The target is large ribosomal subunit protein bL27c.

Target sequence: MAHKKGSGSTKNGRDSRSKRLGIKKYGGQTVKSGNIIIRQRGMKFKAGLNTKSGKDDTLFATANGIVFFKKRKNKPTTVDIILS

Starting nanobody, numbered sequentially along the chain: QVQLVESGGGLVQAGGSLRLSCAASGRTSSILLMGWFRQAQGKEREFVATIIWIGSVAYYTNSVKGRFTISRDDATNTVYLQMNSLKPEDTAIYYCAARTGDFDIDIEDEDEYDYWGQGTQVTVSS

Predicted structure:
Amino acid sequence: MAHKKGSGSTKNGRDSRSKRLGIKKYGGQTVKSGNIIIRQRGMKFKAGLNTKSGKDDTLFATANGIVFFKKRKNKPTTVDIILS
Amino acid sequence: QVQLVESGGGLVQAGGSLRLSCAASGRTSSILLMGWFRQAQGKEREFVATIIWIGSVAYYTNSVKGRFTISRDDATNTVYLQMNSLKPEDTAIYYCAARTGDFDIDIEDEDEYDYWGQGTQVTVSS
């Protein structure tokens, strides 16, 4: 939960901004280059085809296309953008 | 409800080539991906290749990369597997498979695929 400062202020990266972490684009959704797909802390989801991670581990699209969550056994889910 | 019909199997010499086809019919607009699995005698069915329908993005198991090419023809709702440089260890029944549903899957897991063809035998002699 966003906890510390209450009025939209922050704790060391786990404050009111943390209320906005999570998946922003789901499998099957259309995205454009630059769209944020996932806001995360740490690499729970890995960048795959046509995605990149930013300094804060945010995953964003580098091409226009459709979001694909590729699962593999015993490996983190990889996010690909399938060009359409 | 999707029906898949494979063709193109047969007997071929090692080093040869063969092209498998899988024609889809029925509610084909719901297909997200189509691909191929194979089962050699006495072994578990294994993933070979799949193609994402919309973007024509292909994925392959390591043992066939560089030798097999999966492709699609949207006009006929058909997927092809071009198999080059065939080896005796490629001998198997090849099954076409299709998935409808969402884009959050393990593409190598046969349980993720909703529809299956009856299989076509490929035999590679040395």

Every structure and binding change described here is a computational prediction, not an experimental observation.

Round 1 makes two mutations in the nanobody's CDR3, D104T and E110P. The starting design cannot be placed reliably on the target, so neither old residue has assignable contacts. Computed binding goes up, and this becomes the current lead. Thr104 rests against target Phe69 and Lys71, while Pro110 makes no lasting contact. Threonine may favor an extended backbone and proline may stiffen the loop, but their contributions cannot be separated.

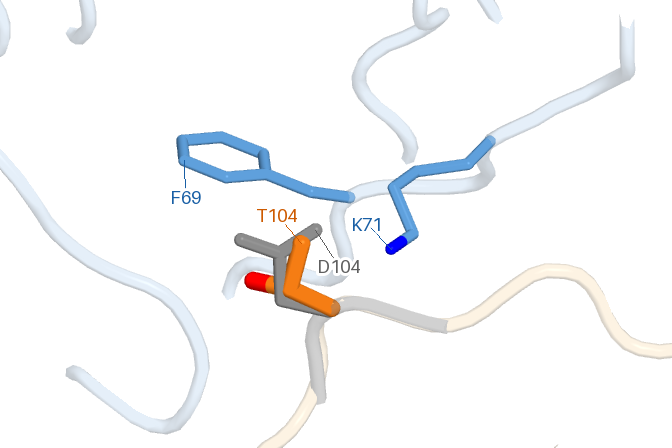
D104T beside target Phe69 and Lys71, with the old side chain gray, the new one orange and target residues blue. Throughout, dashed lines are the polar contacts of just the one model drawn; only those that persist from model to model count as bonds in the text.

Round 2 tries I105V in CDR3, where Ile105 leans on target Phe68 and forms backbone hydrogen bonds with Phe69 and Lys71. The mutation is predicted to improve binding and is kept. Valine makes the same contacts, so they do not explain the gain. Both residues are β-branched and suit this strand-like pairing; perhaps the smaller one fits more easily.

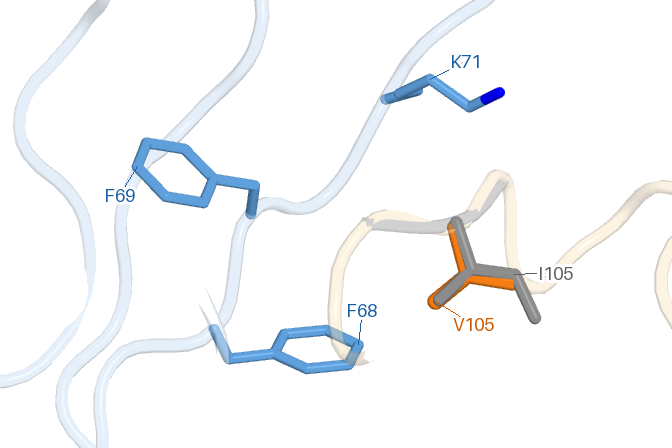
I105V with target Phe68, Phe69 and Lys71.

Round 3 combines I54V and G55V in CDR2 with F103D and V105R in CDR3. Ile54 touches target Ile66, and Gly55 grazes Ile82 and Leu83. Phe103 covers target Gly27, Gly28, Ile66 and Phe68 and bonds to the backbone of Phe69, with Val105 continuing the pairing. Computed binding drops sharply, and no reliable complex emerges. Two charges on a largely nonpolar patch are a plausible cause, though the CDR2 changes may contribute.

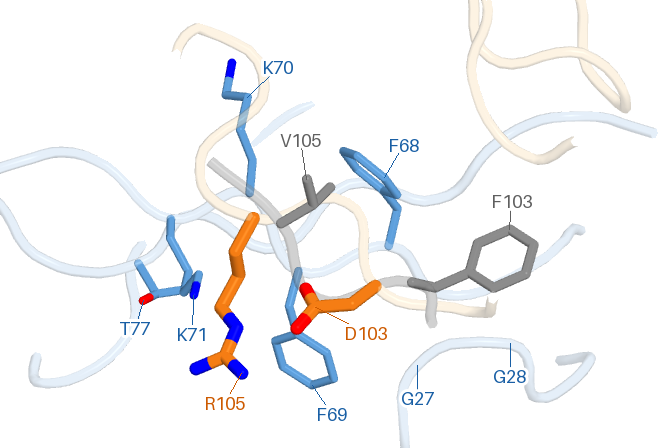
F103D and V105R overlaid on the earlier pose, near target Gly27, Gly28, Phe68 and Lys71.

In round 4, CDR2 takes G55I and Y59W, and CDR3 takes T104D and D106T. Gly55 lies near target Ile82 and Leu83, while Tyr59 contacts Lys70 and hydrogen-bonds to Asp80. Thr104 meets target Phe69 and, like Asp106, Lys71. The variant badly underperforms the current lead in silico and has no dependable placement. Losing the tyrosine hydroxyl, crowding position 55 or undoing the earlier threonine substitution could each be responsible.

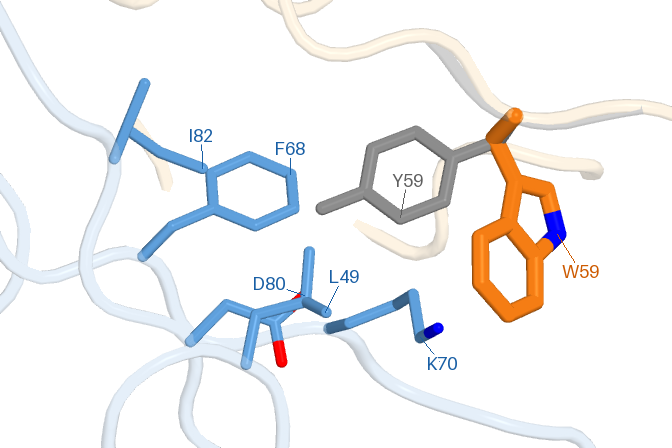
Y59W overlaid on the earlier pose, with target Phe68, Lys70, Asp80 and Ile82.

Round 5 brings I52F in CDR2 together with F103I, T104W and V105S. Ile52 spans target Phe68 and Ile82, and the other three run along the target strand around Phe69. The set is predicted to be very harmful, leaving the binding mode unresolved. Redistributing so much bulk probably spoils the fit around target Phe68, although no single mutation can be blamed.

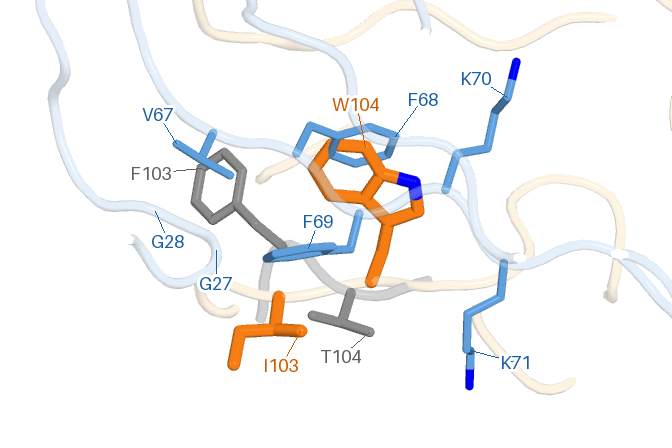
F103I and T104W overlaid on the earlier pose, along target Val67 to Lys71.

Round 6 tests E108D, shortening a CDR3 side chain that has no consistent partner on the target. Computed binding goes down, and the current lead stands. Asp108 finds no partner either, so the contacts leave the loss unexplained.

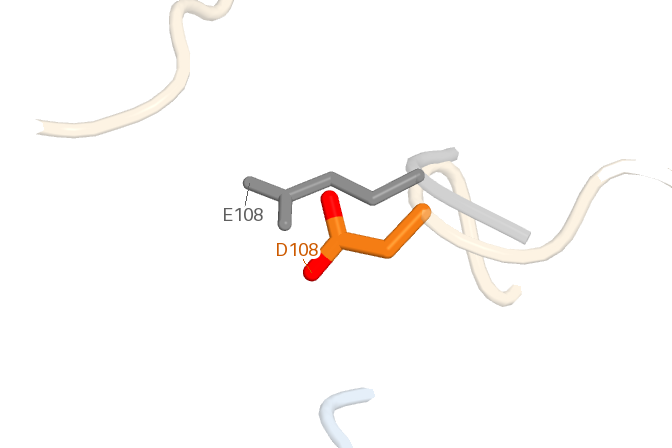
E108D, with no target residue close enough to draw.

Round 7 repeats E108D alongside L32T in CDR1 and D102S in CDR3. None of the old residues holds a contact with the target. The trio outperforms the current lead in silico, and all three are carried forward. The new residues make no stable contacts either, suggesting an indirect effect on loop shape or charge. Since E108D alone is unfavorable, the gain presumably depends on one or both of its companions.

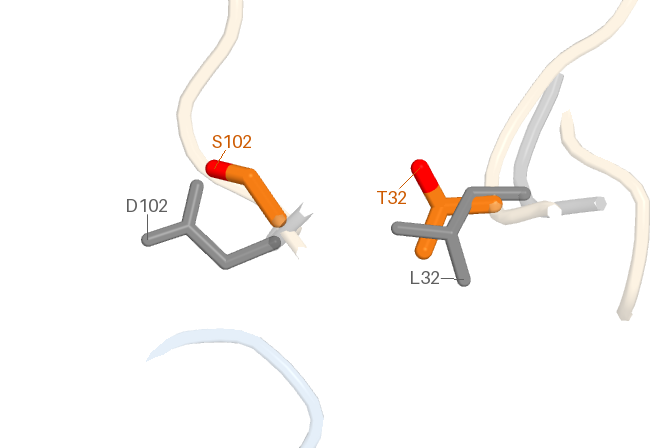
L32T and D102S, with no target residue within drawing range.

Round 8 makes E112D in CDR3, where Glu112 forms a salt bridge with target Lys71. Computed binding is about unchanged, and the mutation is not adopted. The shorter Asp112 only brushes that lysine, while binder Tyr59 gains contact with target Phe68. Either the salt bridge is worth little or the new contact offsets its loss.

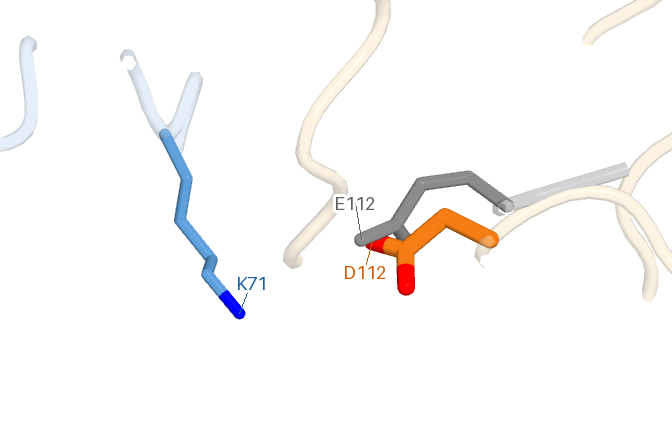
E112D beside target Lys71.

Round 9 combines Y59M, F103E and T104D. Tyr59 engages target Lys70 and Asp80, Phe103 covers the patch around Ile66 and Phe68, and Thr104 meets Phe69 and Lys71. Together the mutations are predicted to impair binding severely, and the nanobody has no clear position. Two aromatic rings and a hydroxyl bond are given up, and glutamate is probably costly to bury where phenylalanine sat.

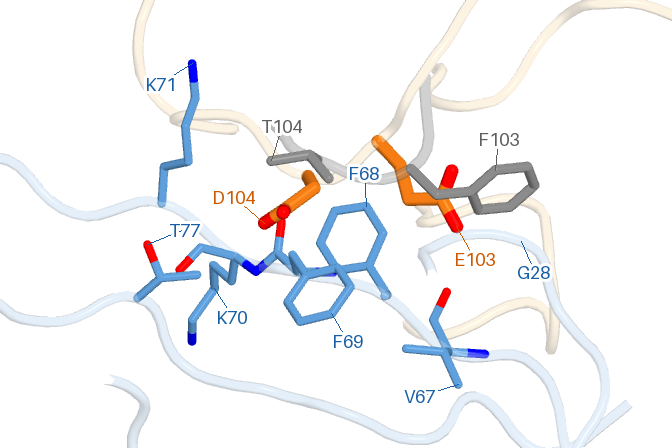
F103E and T104D overlaid on the earlier pose, near target Gly28, Phe68, Phe69 and Lys71.

Round 10 trims CDR2 with I52V and S56G. Ile52 touches target Phe68 and Ile82, whereas Ser56 has no regular partner. The pair is predicted to be harmless but no better, so the current lead stays. Val52 retains only Phe68, and Gly56 remains free. Elsewhere, binder Ile54 reaches target Ser84, Tyr59 reaches target Phe68, and Ile107 gains a backbone hydrogen bond to target Lys71, but Glu112 loses its salt bridge. These gains and losses may cancel.

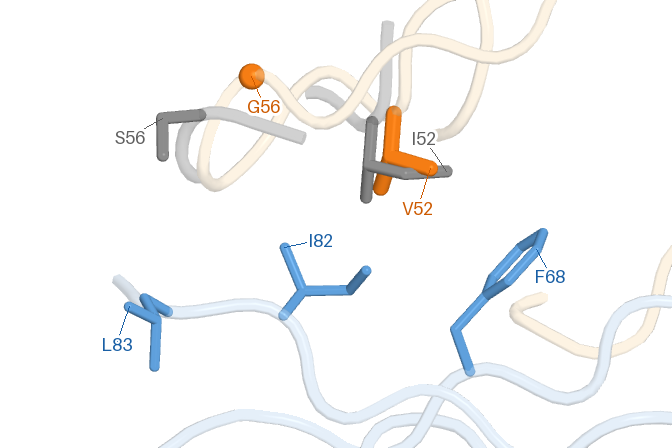
I52V and S56G with target Phe68, Ile82 and Leu83.

Round 11 pairs I54W with F103V. Both old residues contact target Ile66, and Phe103 also covers Gly27, Gly28 and Phe68. Computed binding falls steeply, with no trustworthy arrangement of the two chains. Valine is probably too short to replace the ring, and tryptophan may crowd the neighboring surface.

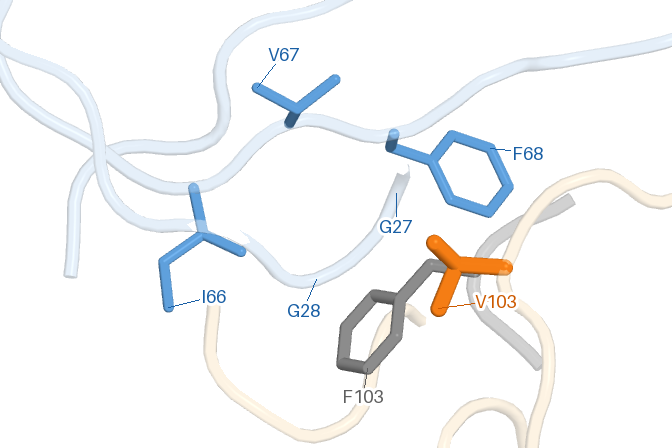
F103V with target Gly27, Gly28, Ile66 and Phe68.

Round 12 introduces L33M in CDR1 and I54L in CDR2, where Leu33 sits against target Phe68 and Ile54 against Ile66. This variant underperforms by a wide margin in silico and cannot be positioned with confidence. Both replacements remain hydrophobic, which suggests that shape matters at one or both sites.

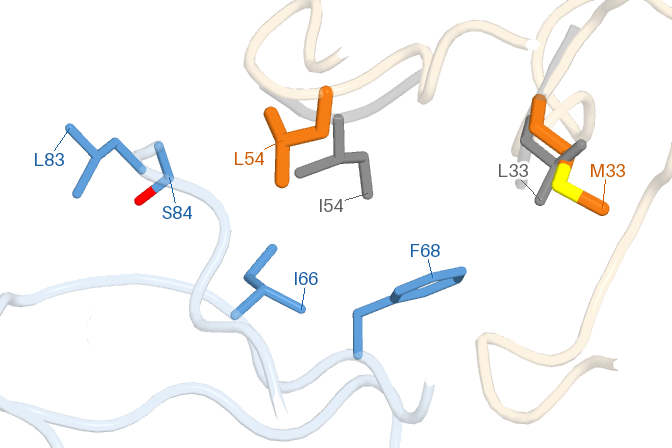
I54L and L33M near target Ile66, Phe68, Leu83 and Ser84.

Round 13 tries T100V at a CDR3 position with no sustained target contact. Computed binding holds roughly level, and the current lead keeps threonine. Valine does not engage the target either, and the hydroxyl appears dispensable.

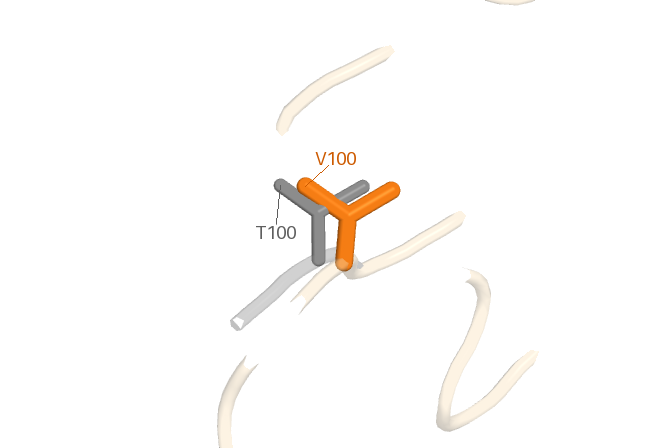
T100V, with no target residue near enough to show.

Round 14 makes L33Q alone, changing the CDR1 leucine that adjoins target Phe68. It is predicted to be strongly harmful, and the complex loses its defined geometry. A polar amide is likely a poor partner for the aromatic ring. Given the earlier methionine variant, leucine's branched shape may matter too, though that mutation was not isolated.

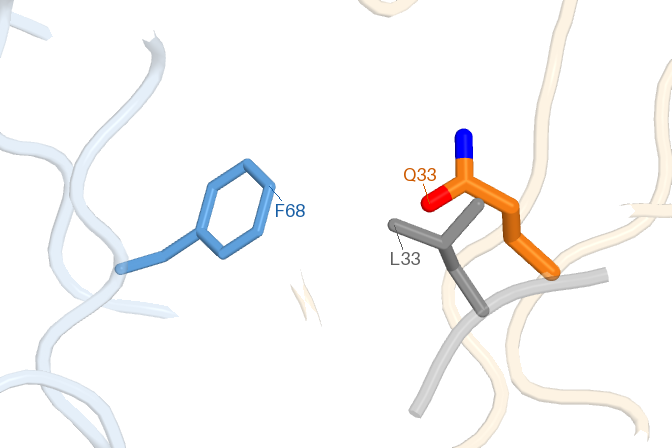
L33Q beside target Phe68.

Round 15 joins G55L and V57L in CDR2 to F103L and D106N in CDR3. Gly55 skims target Ile82 and Leu83, Val57 contacts Leu49 and Ile82, Phe103 occupies the patch by Phe68, and Asp106 lies against Lys71. Computed binding goes far down, and no convincing pose remains. Extra bulk in CDR2 or loss of the flat ring could account for it, but the effects are entangled.

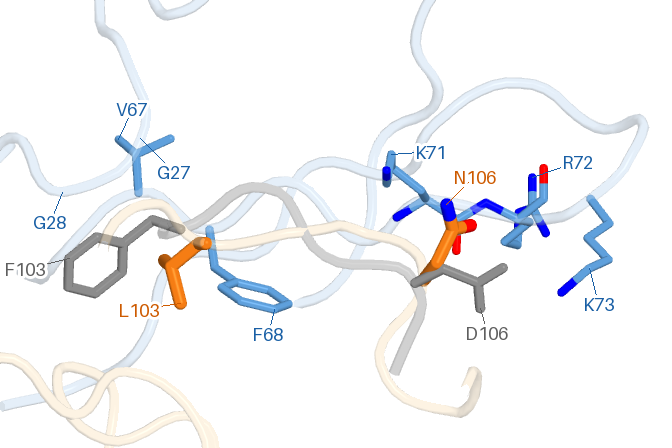
F103L and D106N overlaid on the earlier pose, near target Gly27, Gly28, Phe68 and Lys71.

Round 16 makes R99K in CDR3, where Arg99 has no persistent contact with the target. The swap is predicted to be neutral and is left behind. Lysine keeps the charge and likewise finds no partner, which may be why little changes.

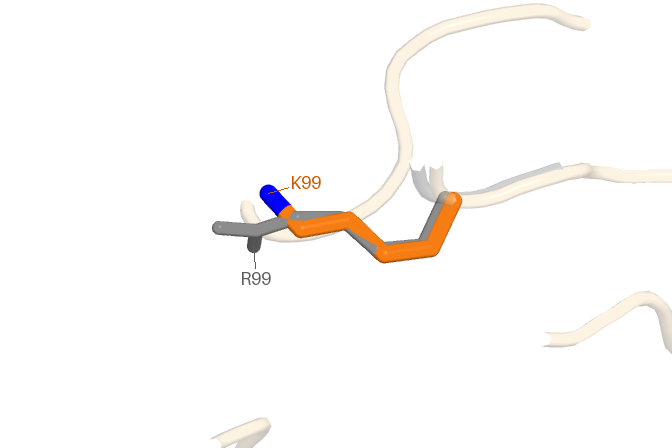
R99K, with no target residue close enough to appear.

Round 17 combines M34V in CDR1 with I52V, S56G and E112D. Met34 and Ser56 lack stable target contacts, Ile52 touches target Phe68 and Ile82, and Glu112 pairs with Lys71. The combination is predicted to be helpful and becomes the current lead. Val52 now retains only Ile82, and the other three new residues make no lasting contact. Binder Tyr59 gains target Phe68, while Ile107 adds a backbone hydrogen bond to target Lys71 and a contact with Arg72.

Longer backbone pairing may outweigh the lost salt bridge, though round 10 makes a similar trade without benefit. M34V is the only new ingredient, but it could be acting alone, or the previously neutral mutations could help in combination.

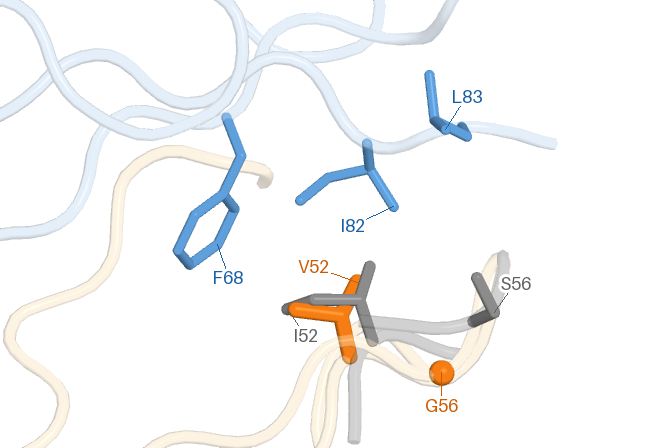
I52V and S56G shown against target Phe68, Ile82 and Leu83.

Round 18 tests F103T alone, replacing the ring that lies over target Gly27, Gly28, Ile66 and Phe68. It is predicted to impair binding greatly, leaves no reliable complex and is discarded. This isolates Phe103 as important. Variants carrying aspartate, glutamate, isoleucine, valine or leucine here also fare far worse, albeit with other mutations, so the site probably needs a broad, flat ring that can lie close to the glycines.

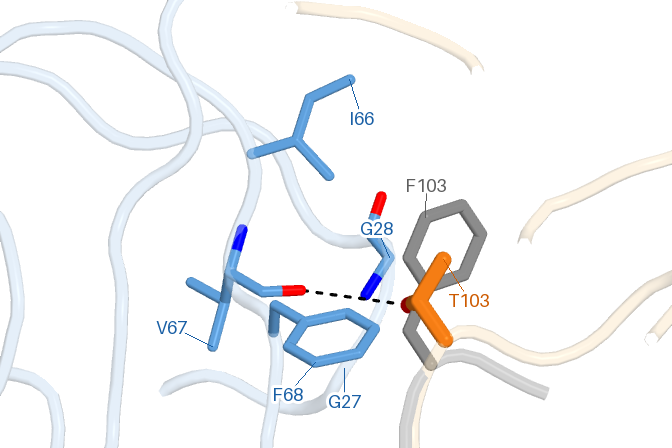
F103T with target Gly27, Gly28, Ile66 and Phe68.

The best design overall comes from round 17 and far outperforms the start in silico. It carries L32T, M34V, I52V, S56G, D102S, D104T, I105V, E108D, E110P and E112D, and its interface is modelled with confidence.

Final sequence: QVQLVESGGGLVQAGGSLRLSCAASGRTSSITLVGWFRQAQGKEREFVATIVWIGGVAYYTNSVKGRFTISRDDATNTVYLQMNSLKPEDTAIYYCAARTGSFTVDIDDPDDYDYWGQGTQVTVSS

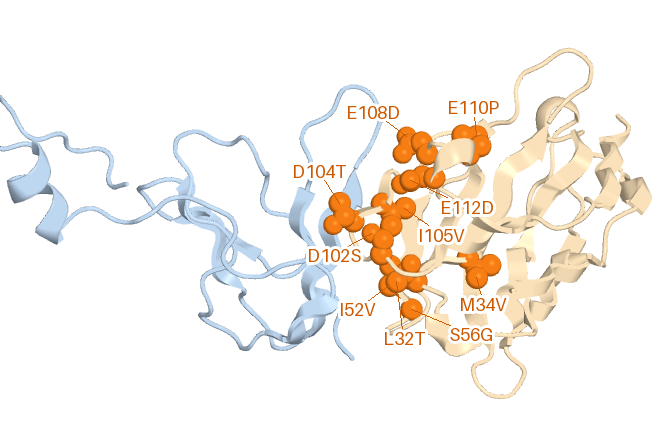
The final complex, with the target pale blue, the binder pale orange and side chains that differ from the start as orange spheres.

The predictions favor a binder whose CDR3 pairs with the backbone of target Phe69 and Lys71 through positions 103, 105 and 107. They favor phenylalanine at 103, β-branched residues at 104, 105 and 107, and valine over isoleucine at 105. Target Phe68 is the hub, surrounded by binder Leu33, Tyr59, Phe103, Val105 and Ile107. Beside it, the compact hydrophobic Val52 and Val57 cover target Ile82, and Tyr59 supplies a hydrogen bond to target Asp80.

Acidic residues fit at the basic edge, where binder Asp106 meets target Lys71 and Asp108 forms a salt bridge with target Arg72 in the final model, although the bridge from position 112 appears expendable. The clearest things to avoid are losing the ring at 103 and making position 33 polar. Charges at 103 to 105 and extra bulk in CDR2 also look unfavorable, but that evidence comes mainly from variants with several mutations at once.